Client: The target is a flavin reductase from Virgisporangium, possibly just one domain of it.

Target sequence: MPEQAPPEHTPRRPDWICRDCQEPWPCPTRQAMLLDERRDQPVAVVLYLAGCYQEASTQLTDLGPDAVYDRMFGWLGARSK

Starting minibinder, 88 residues: MSELDRAVEDTAELARHLGNPRLADQFERLARHLAALDGPAAHEVIRRYGSIVRTAVDQLDEFTDEDLEELGEIALEFVDIMREAARQ

Predicted starting complex, target first:
Amino acid sequence: MPEQAPPEHTPRRPDWICRDCQEPWPCPTRQAMLLDERRDQPVAVVLYLAGCYQEASTQLTDLGPDAVYDRMFGWLGARSK
Amino acid sequence: MSELDRAVEDTAELARHLGNPRLADQFERLARHLAALDGPAAHEVIRRYGSIVRTAVDQLDEFTDEDLEELGEIALEFVDIMREAARQ
């Protein structure tokens, strides 16, 4: 836990590892936060992840575009119900 | 004024109505990137978005959850275009 700031679970660049839990980003905690937000703001969540996809694609160059896509979006559809 | 500039302005008005100020900035960033790809699919996504938002601004009390879902689908079409470009 951060000593003075709430955990934000933001990605470290360029490896896109969560700064707080060291899992590949989006980490499980961030996924839960985004799924909760999606219930009320589905466009905002998708647009945010699209921006992350664009950036991560330039940085995670050892992954192909489909692997980056699965990482950024693969968990989203299974939880949208 | 371009279709993109119009769509950005209309999105700002819609974002105010929805209480989601981030929507306008997020769309503008993606749309300008999409326009830079300069393909037929990119132009179509911008056109479809602009049409929905223009209708919504004209009749704000008739904007529905289905319209909101369609805008989300357009954002995913943008991702699909970026993904295909990266495969090239």
């Amino acid at each position: 836990m951060p000593e003075q700031a709430p955990p934000e679970h933001t990605p470290r660049r360029p490896d896109w590892i969560c700064r707080d839990c060291q899992e590949p980003w989006p980490c499980p905690t961030r996924q839960a936060m985004l799924l909760d937000e999606r219930r009320d703001q589905p466009v905002a969540v998708v647009l945010y992840l699209a921006g992350c996809y664009q950036e991560a694609s330039t940085q995670l160059t050892d992954l192909g575009p489909d692997a980056v896509y699965d990482r950024m979006f693969g968990w989203l559809g299974a939880r949208s119900k | 004024m371009s279709e993109l500039d119009r769509a950005v302005e209309d999105t700002a008005e819609l974002a105010r109505h929805l209480g989601n100020p981030r929507l306008a900035d997020q769309f503008e960033r993606l749309a300008r990137h999409l326009a830079a790809l300069d393909g037929p699919a990119a132009h179509e996504v911008i056109r479809r978005y602009g049409s929905i938002v223009r209708t919504a601004v004209d009749q704000l009390d008739e904007f529905t959850d289905e319209d909101l879902e369609e805008l989300g689908e357009i954002a995913l079409e943008f991702v699909d275009i970026m993904r295909e470009a990266a495969r090239q």

Consultant: Every structure and outcome here is a computer prediction, with no experiment behind it.

Client: The first mutant puts tyrosine in place of the binder's Leu71, which rests on the target's Val43, and glycine in place of Arg83, which pairs with Asp66 and touches Pro65 and Tyr69. Does that strengthen or weaken the complex?

Consultant: It is predicted to weaken it greatly, leaving no reliable binding arrangement. Glycine cannot form the salt bridge and favors helices poorly, while tyrosine may crowd Val43. The starting design remains the baseline.

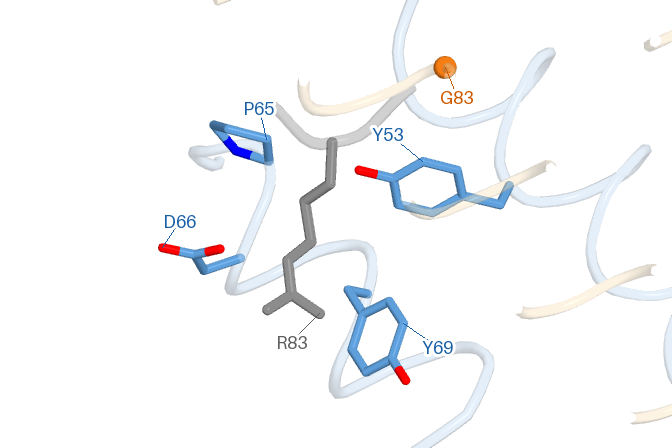
Glycine in place of Arg83 on the earlier pose, near the target's Asp66 and Tyr69, with the old side chain gray, the new residue orange and target residues blue. In every panel, a dashed line is a polar contact in that particular model; some don't hold up in repeat predictions, and the text doesn't count them.

Client: Next, glycine replaces Asn20, which hydrogen-bonds to the target's Gln41; tryptophan replaces Phe27, which grazes Leu47; and phenylalanine replaces Leu71, beside Val43. Would that count as affinity maturation?

Consultant: No, predicted affinity erodes sharply, and the binder's placement becomes uncertain. Losing a hydrogen bond or fitting in larger rings could each be responsible.

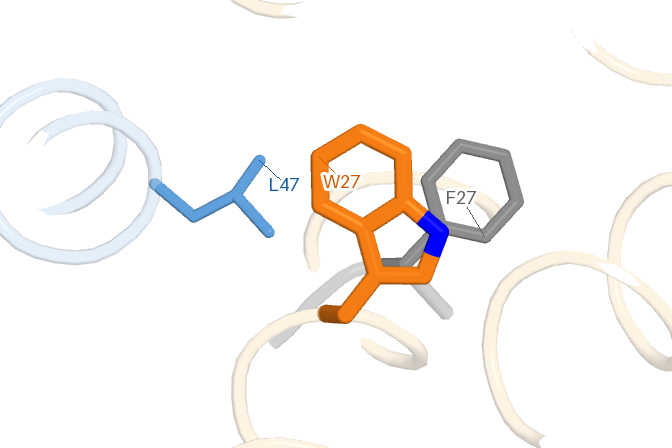
Tryptophan in place of Phe27 on the earlier pose, beside the target's Leu47.

Client: Suppose the binder carries threonine in place of Arg22, which just reaches the target's Glu37, and leucine in place of Arg87, which pairs with Asp66. How would it fare?

Consultant: Likely worse than the baseline. Thr22 makes no lasting contact and Leu87 settles against Pro65, while the binder's Leu68 loses Val43 and its Ala75 loses Leu47. A new nonpolar contact apparently cannot repay removing positive charges from beside acidic residues.

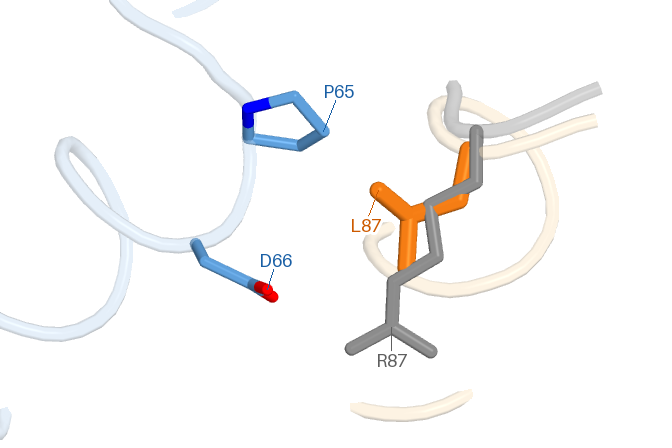
Leucine in place of Arg87, with the target's Pro65 and Asp66.

Client: Now tryptophan replaces His33, which hydrogen-bonds to the target's Gln54, and isoleucine replaces Val79, which nestles among Ala50, Tyr53, Tyr69 and Phe73. Stronger or weaker?

Consultant: Weaker in the prediction, with no dependable placement. Isoleucine adds only one carbon, but that hollow may already be full. Tryptophan could also disrupt the bond to Gln54.

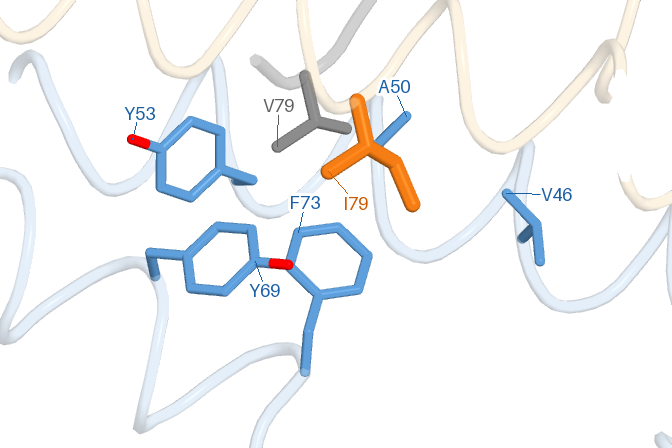
Isoleucine in place of Val79, among the target's Ala50, Tyr53, Tyr69 and Phe73.

Client: Would methionine in place of that same Val79, with lysine in place of Arg22 near the target's Glu37, mature affinity?

Consultant: No, computed affinity falls steeply and no convincing complex forms. Lysine keeps the charge, so I suspect the longer methionine more. Both larger residues at 79 appear in losing mutants, though neither comes alone.

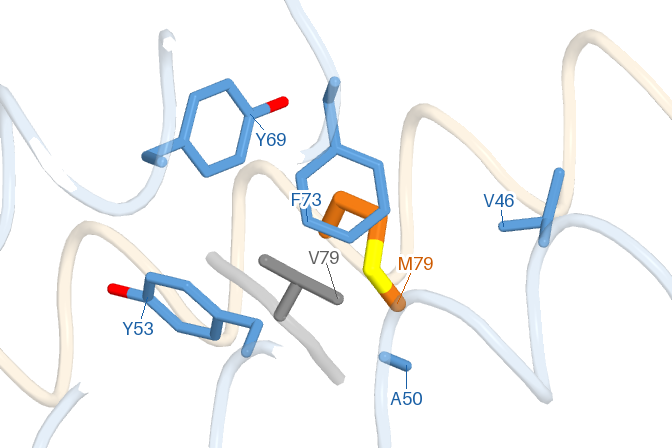
Methionine in place of Val79, among the target's Val46, Tyr53, Tyr69 and Phe73.

Client: How would the binder fare with alanine in place of Asn20, the partner of the target's Gln41, and asparagine in place of Leu76, which lies against Val46 and Phe73?

Consultant: Likely much worse, with its position unresolved. Alanine gives up the hydrogen bond, and asparagine brings a polar amide to a greasy patch, where it would probably shed water without finding a partner.

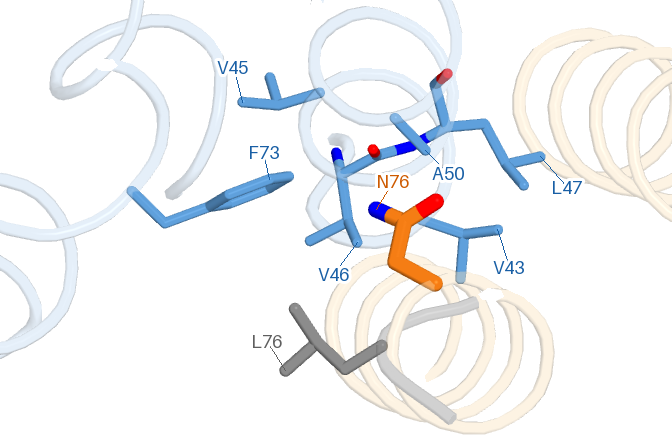
Asparagine in place of Leu76 on the earlier pose, near the target's Val46 and Phe73.

Client: Take methionine in place of Gln26, which touches the target's Leu47, and phenylalanine in place of Tyr49, which has no consistent target contact. Does the complex strengthen or weaken?

Consultant: It is predicted to strengthen. Met26 spans Ala44, Leu47 and Tyr48, and Phe49 meets Val43. Both mutations remove polar groups, which plausibly suits this hydrophobic face, though their shares cannot be separated. This mutant becomes the baseline.

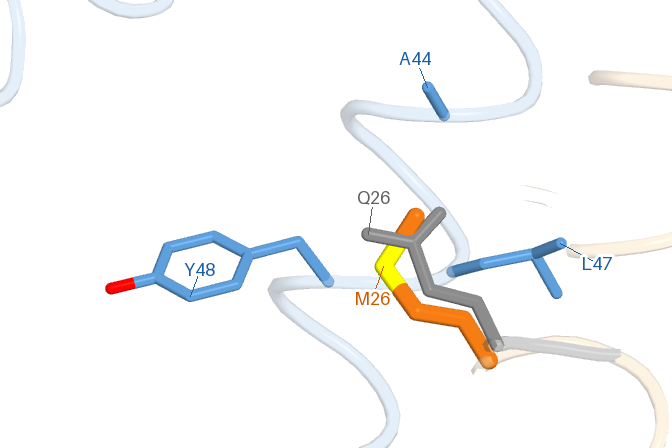
Methionine in place of Gln26, with the target's Ala44, Leu47 and Tyr48.

Client: On that baseline, glutamine replaces Asn20, still bonded to the target's Gln41, and proline replaces Gly72, which skims Val43 and Val46. Is that affinity-maturing?

Consultant: No, predicted affinity drops heavily, and the docking is unreliable. Proline lacks the backbone hydrogen a helix needs, so it may distort the binder's fourth helix, which supplies much of the interface. The longer glutamine could contribute too.

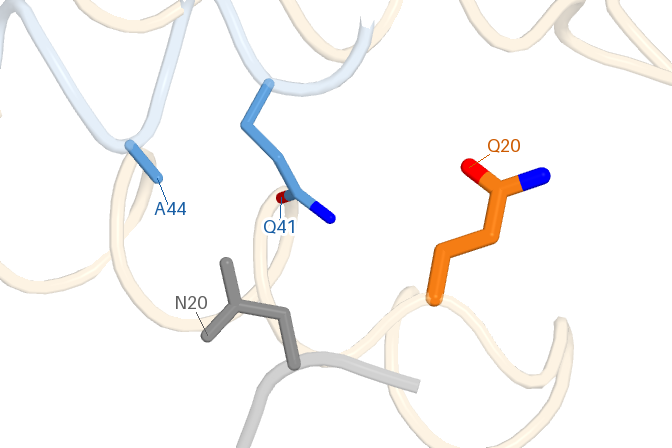
Glutamine in place of Asn20 on the earlier pose, near the target's Gln41 and Ala44.

Client: What if glutamine replaces Gly72, tyrosine replaces Leu76 and tryptophan replaces Met82? Leu76 touches the target's Val46, Phe73 and Arg79, while Met82 touches Ala50, Tyr53 and Gln54.

Consultant: It likely fares far worse, with no settled fit. Three larger side chains along one helix face may hold it away from the target, but no single one can be blamed.

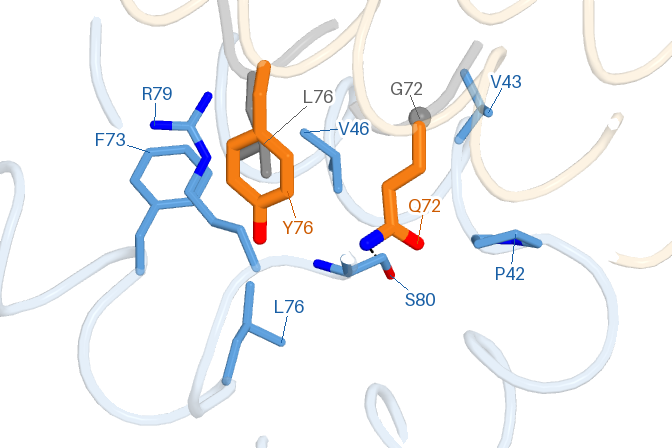
Tyrosine in place of Leu76 and glutamine in place of Gly72, near the target's Val43, Val46, Phe73 and Arg79.

Client: Glutamine replaces Leu23, which contacts the target's Val43, Ala44 and Leu47, and serine replaces Ala75, which sits against Val46 and Leu47. Stronger or weaker?

Consultant: Much weaker by prediction, and the model cannot place the binder with confidence. Both mutations bring polar groups to the hydrophobic center, where burying them is probably costly.

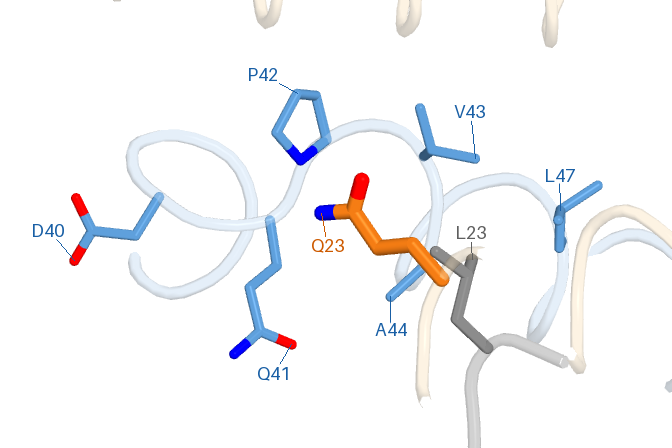
Glutamine in place of Leu23, near the target's Val43, Ala44 and Leu47.

Client: Methionine replaces Phe27, at the fringe of the target's Leu47; tryptophan replaces Phe78, which has no stable target contact; and glutamine replaces Arg83, which pairs with Asp66 and touches Tyr69. Does affinity mature?

Consultant: No, it is expected to erode badly, with no trustworthy arrangement. Glutamine cannot keep the salt bridge, and exchanging the phenylalanines may disturb the binder's own core.

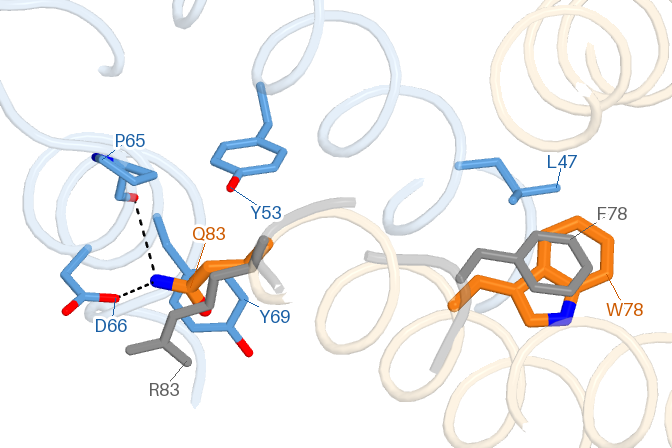
Glutamine in place of Arg83 and tryptophan in place of Phe78, with the target's Leu47, Asp66 and Tyr69.

Client: Consider aspartate in place of Asn20, glutamate in place of Gly72 and leucine in place of Met82. The old residues respectively bond to the target's Gln41, skim Val43 and Val46, and touch Ala50, Tyr53 and Gln54. How would this fare?

Consultant: Likely better than the baseline. Glu72 forms a salt bridge with the target's Arg38 and lies along Pro42, Val46 and Arg79. Asp20 only brushes Gln41 and Ala44, Leu82 keeps Tyr53 and Gln54, and the binder's Leu71 slips off Val43. An acid near two arginines is the most plausible gain, although it is not isolated. All three mutations carry forward.

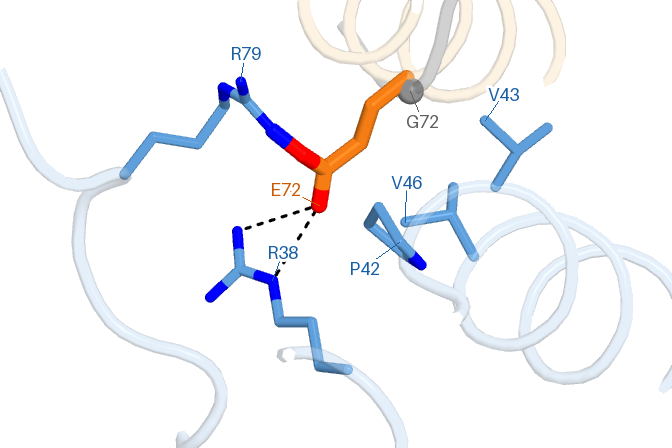
Glutamate in place of Gly72, with the target's Arg38, Pro42, Val46 and Arg79.

Client: Now lysine replaces Arg22, currently without a firm contact; tyrosine replaces Leu71, which grazes the target's Val43; and serine replaces Arg87, paired with Asp66. Does that strengthen or weaken the complex?

Consultant: The prediction weakens it severely and leaves the placement doubtful. Serine is too short and uncharged to replace the salt bridge, and a ring at 71 again accompanies a loss.

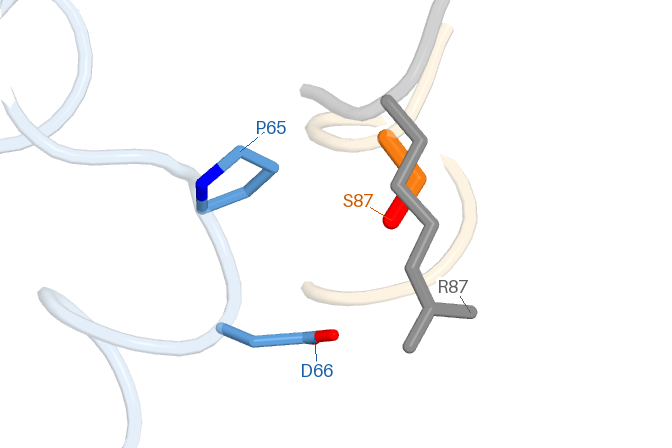
Serine in place of Arg87, with the target's Pro65 and Asp66.

Client: Would affinity mature with alanine in place of Leu71, near the target's Val43, and arginine in place of Glu72, the partner of Arg38?

Consultant: No, modelled affinity erodes sharply, with no credible docking. Reversing the charge probably sets up repulsion from the target's arginines. Alanine may also leave a cavity, so bulk need not be the only hazard at 71.

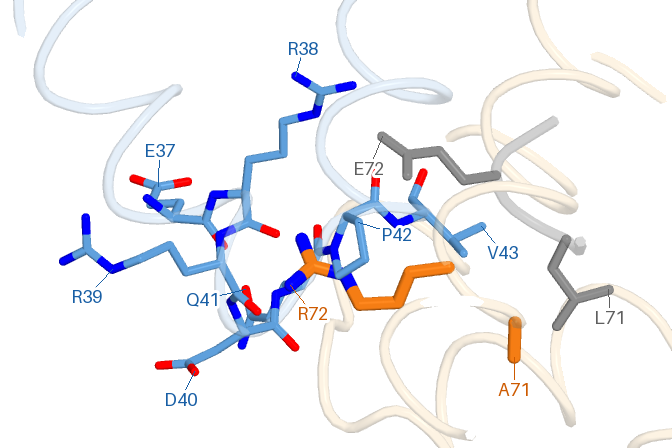
Arginine in place of Glu72 and alanine in place of Leu71 on the earlier pose, near the target's Arg38, Pro42 and Val43.

Client: How would the binder fare with arginine in place of Glu73, which just reaches the target's Arg79, and methionine in place of Leu76, against the target's Val46 and Phe73?

Consultant: Likely better. Met76 keeps both partners, Arg73 makes no lasting contact, and the binder's Arg22 gains a hydrogen bond to Gln41. Flexible, nonpolar methionine may fit where asparagine and tyrosine seemed not to, but the contacts do not really explain the gain. This becomes the baseline.

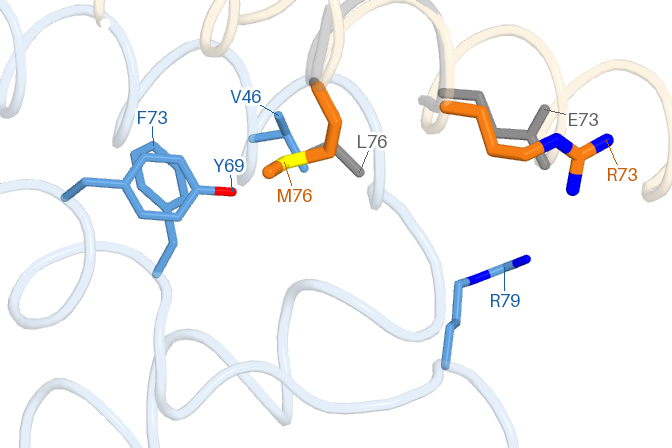
Methionine in place of Leu76 and arginine in place of Glu73, with the target's Val46, Phe73 and Arg79.

Client: Asparagine replaces His33, which touches and hydrogen-bonds to the target's Gln54, and glutamate returns in place of Arg73, which has no regular partner. Stronger or weaker?

Consultant: Predicted to be weaker. Asn33 keeps both interactions, Glu73 finds no partner, and the binder's Met26 loses Ala44. So little changes that the cause is unclear.

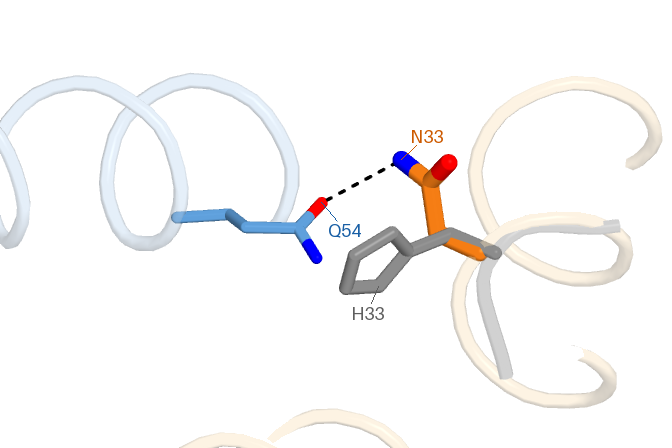
Asparagine in place of His33, with the target's Gln54.

Client: Would leucine in place of the loop residue Phe63, again with glutamate in place of Arg73, mature affinity? Neither old residue holds onto the target.

Consultant: No, predicted affinity falls a long way. Neither new residue engages the target either. The binder's Leu71 regains Val43, but Asp20 loses Gln41, Leu23 loses Val43 and Leu82 loses Ala50. Phe63 may support the fold, though Glu73 appears in both this loss and the previous one.

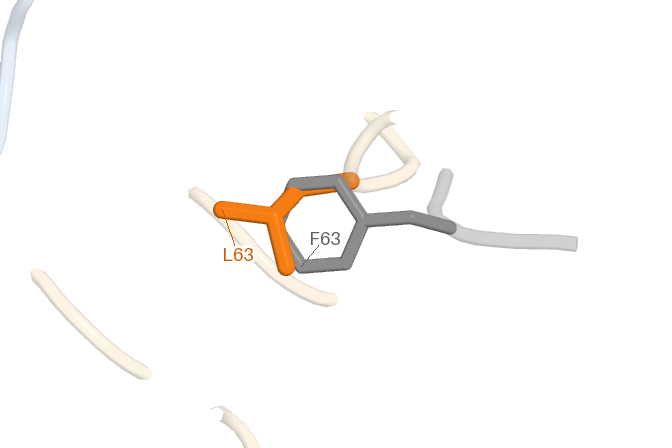
Leucine in place of Phe63, with no target residue near enough to show.

Client: Which design comes out best?

Consultant: The baseline carrying Asp20, Met26, Phe49, Glu72, Arg73, Met76 and Leu82. It is predicted to bind far better than the start, with a confidently modelled interface.

Final sequence: MSELDRAVEDTAELARHLGDPRLADMFERLARHLAALDGPAAHEVIRRFGSIVRTAVDQLDEFTDEDLEELERIAMEFVDILREAARQ

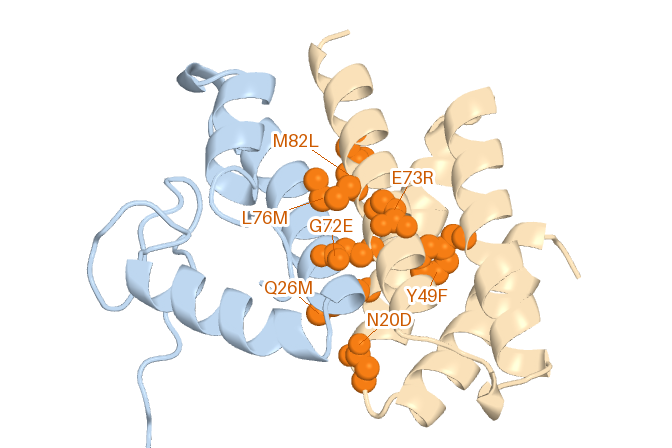
The whole final complex, with the target pale blue, the binder pale orange and side chains that differ from the start as orange spheres.

Client: So what does this target want from a binder?

Consultant: The predictions favor a nonpolar center on the target's Val43, Val46, Leu47, Ala50 and Phe73, supplied by the binder's Leu23, Met26, Leu30, Phe49, Ala75, Met76, Val79 and Leu82. Positions 75 and 79 seem best kept small.

Around it, they favor complementary charges and hydrogen bonds. The binder's Glu72 pairs with the target's Arg38, its Asp65 and Glu69 with Arg79, its Arg83 and Arg87 with Asp66, and its Arg22 with Glu37, while its His33 bonds to Gln54.

They disfavor polar residues at 23, 75 and 76, extra bulk at 79, proline or positive charge at 72, and losing either arginine facing Asp66. Leu71, Phe63 and Arg73 also look worth keeping despite little direct contact. Since every mutant combines mutations, each single-position preference remains an inference.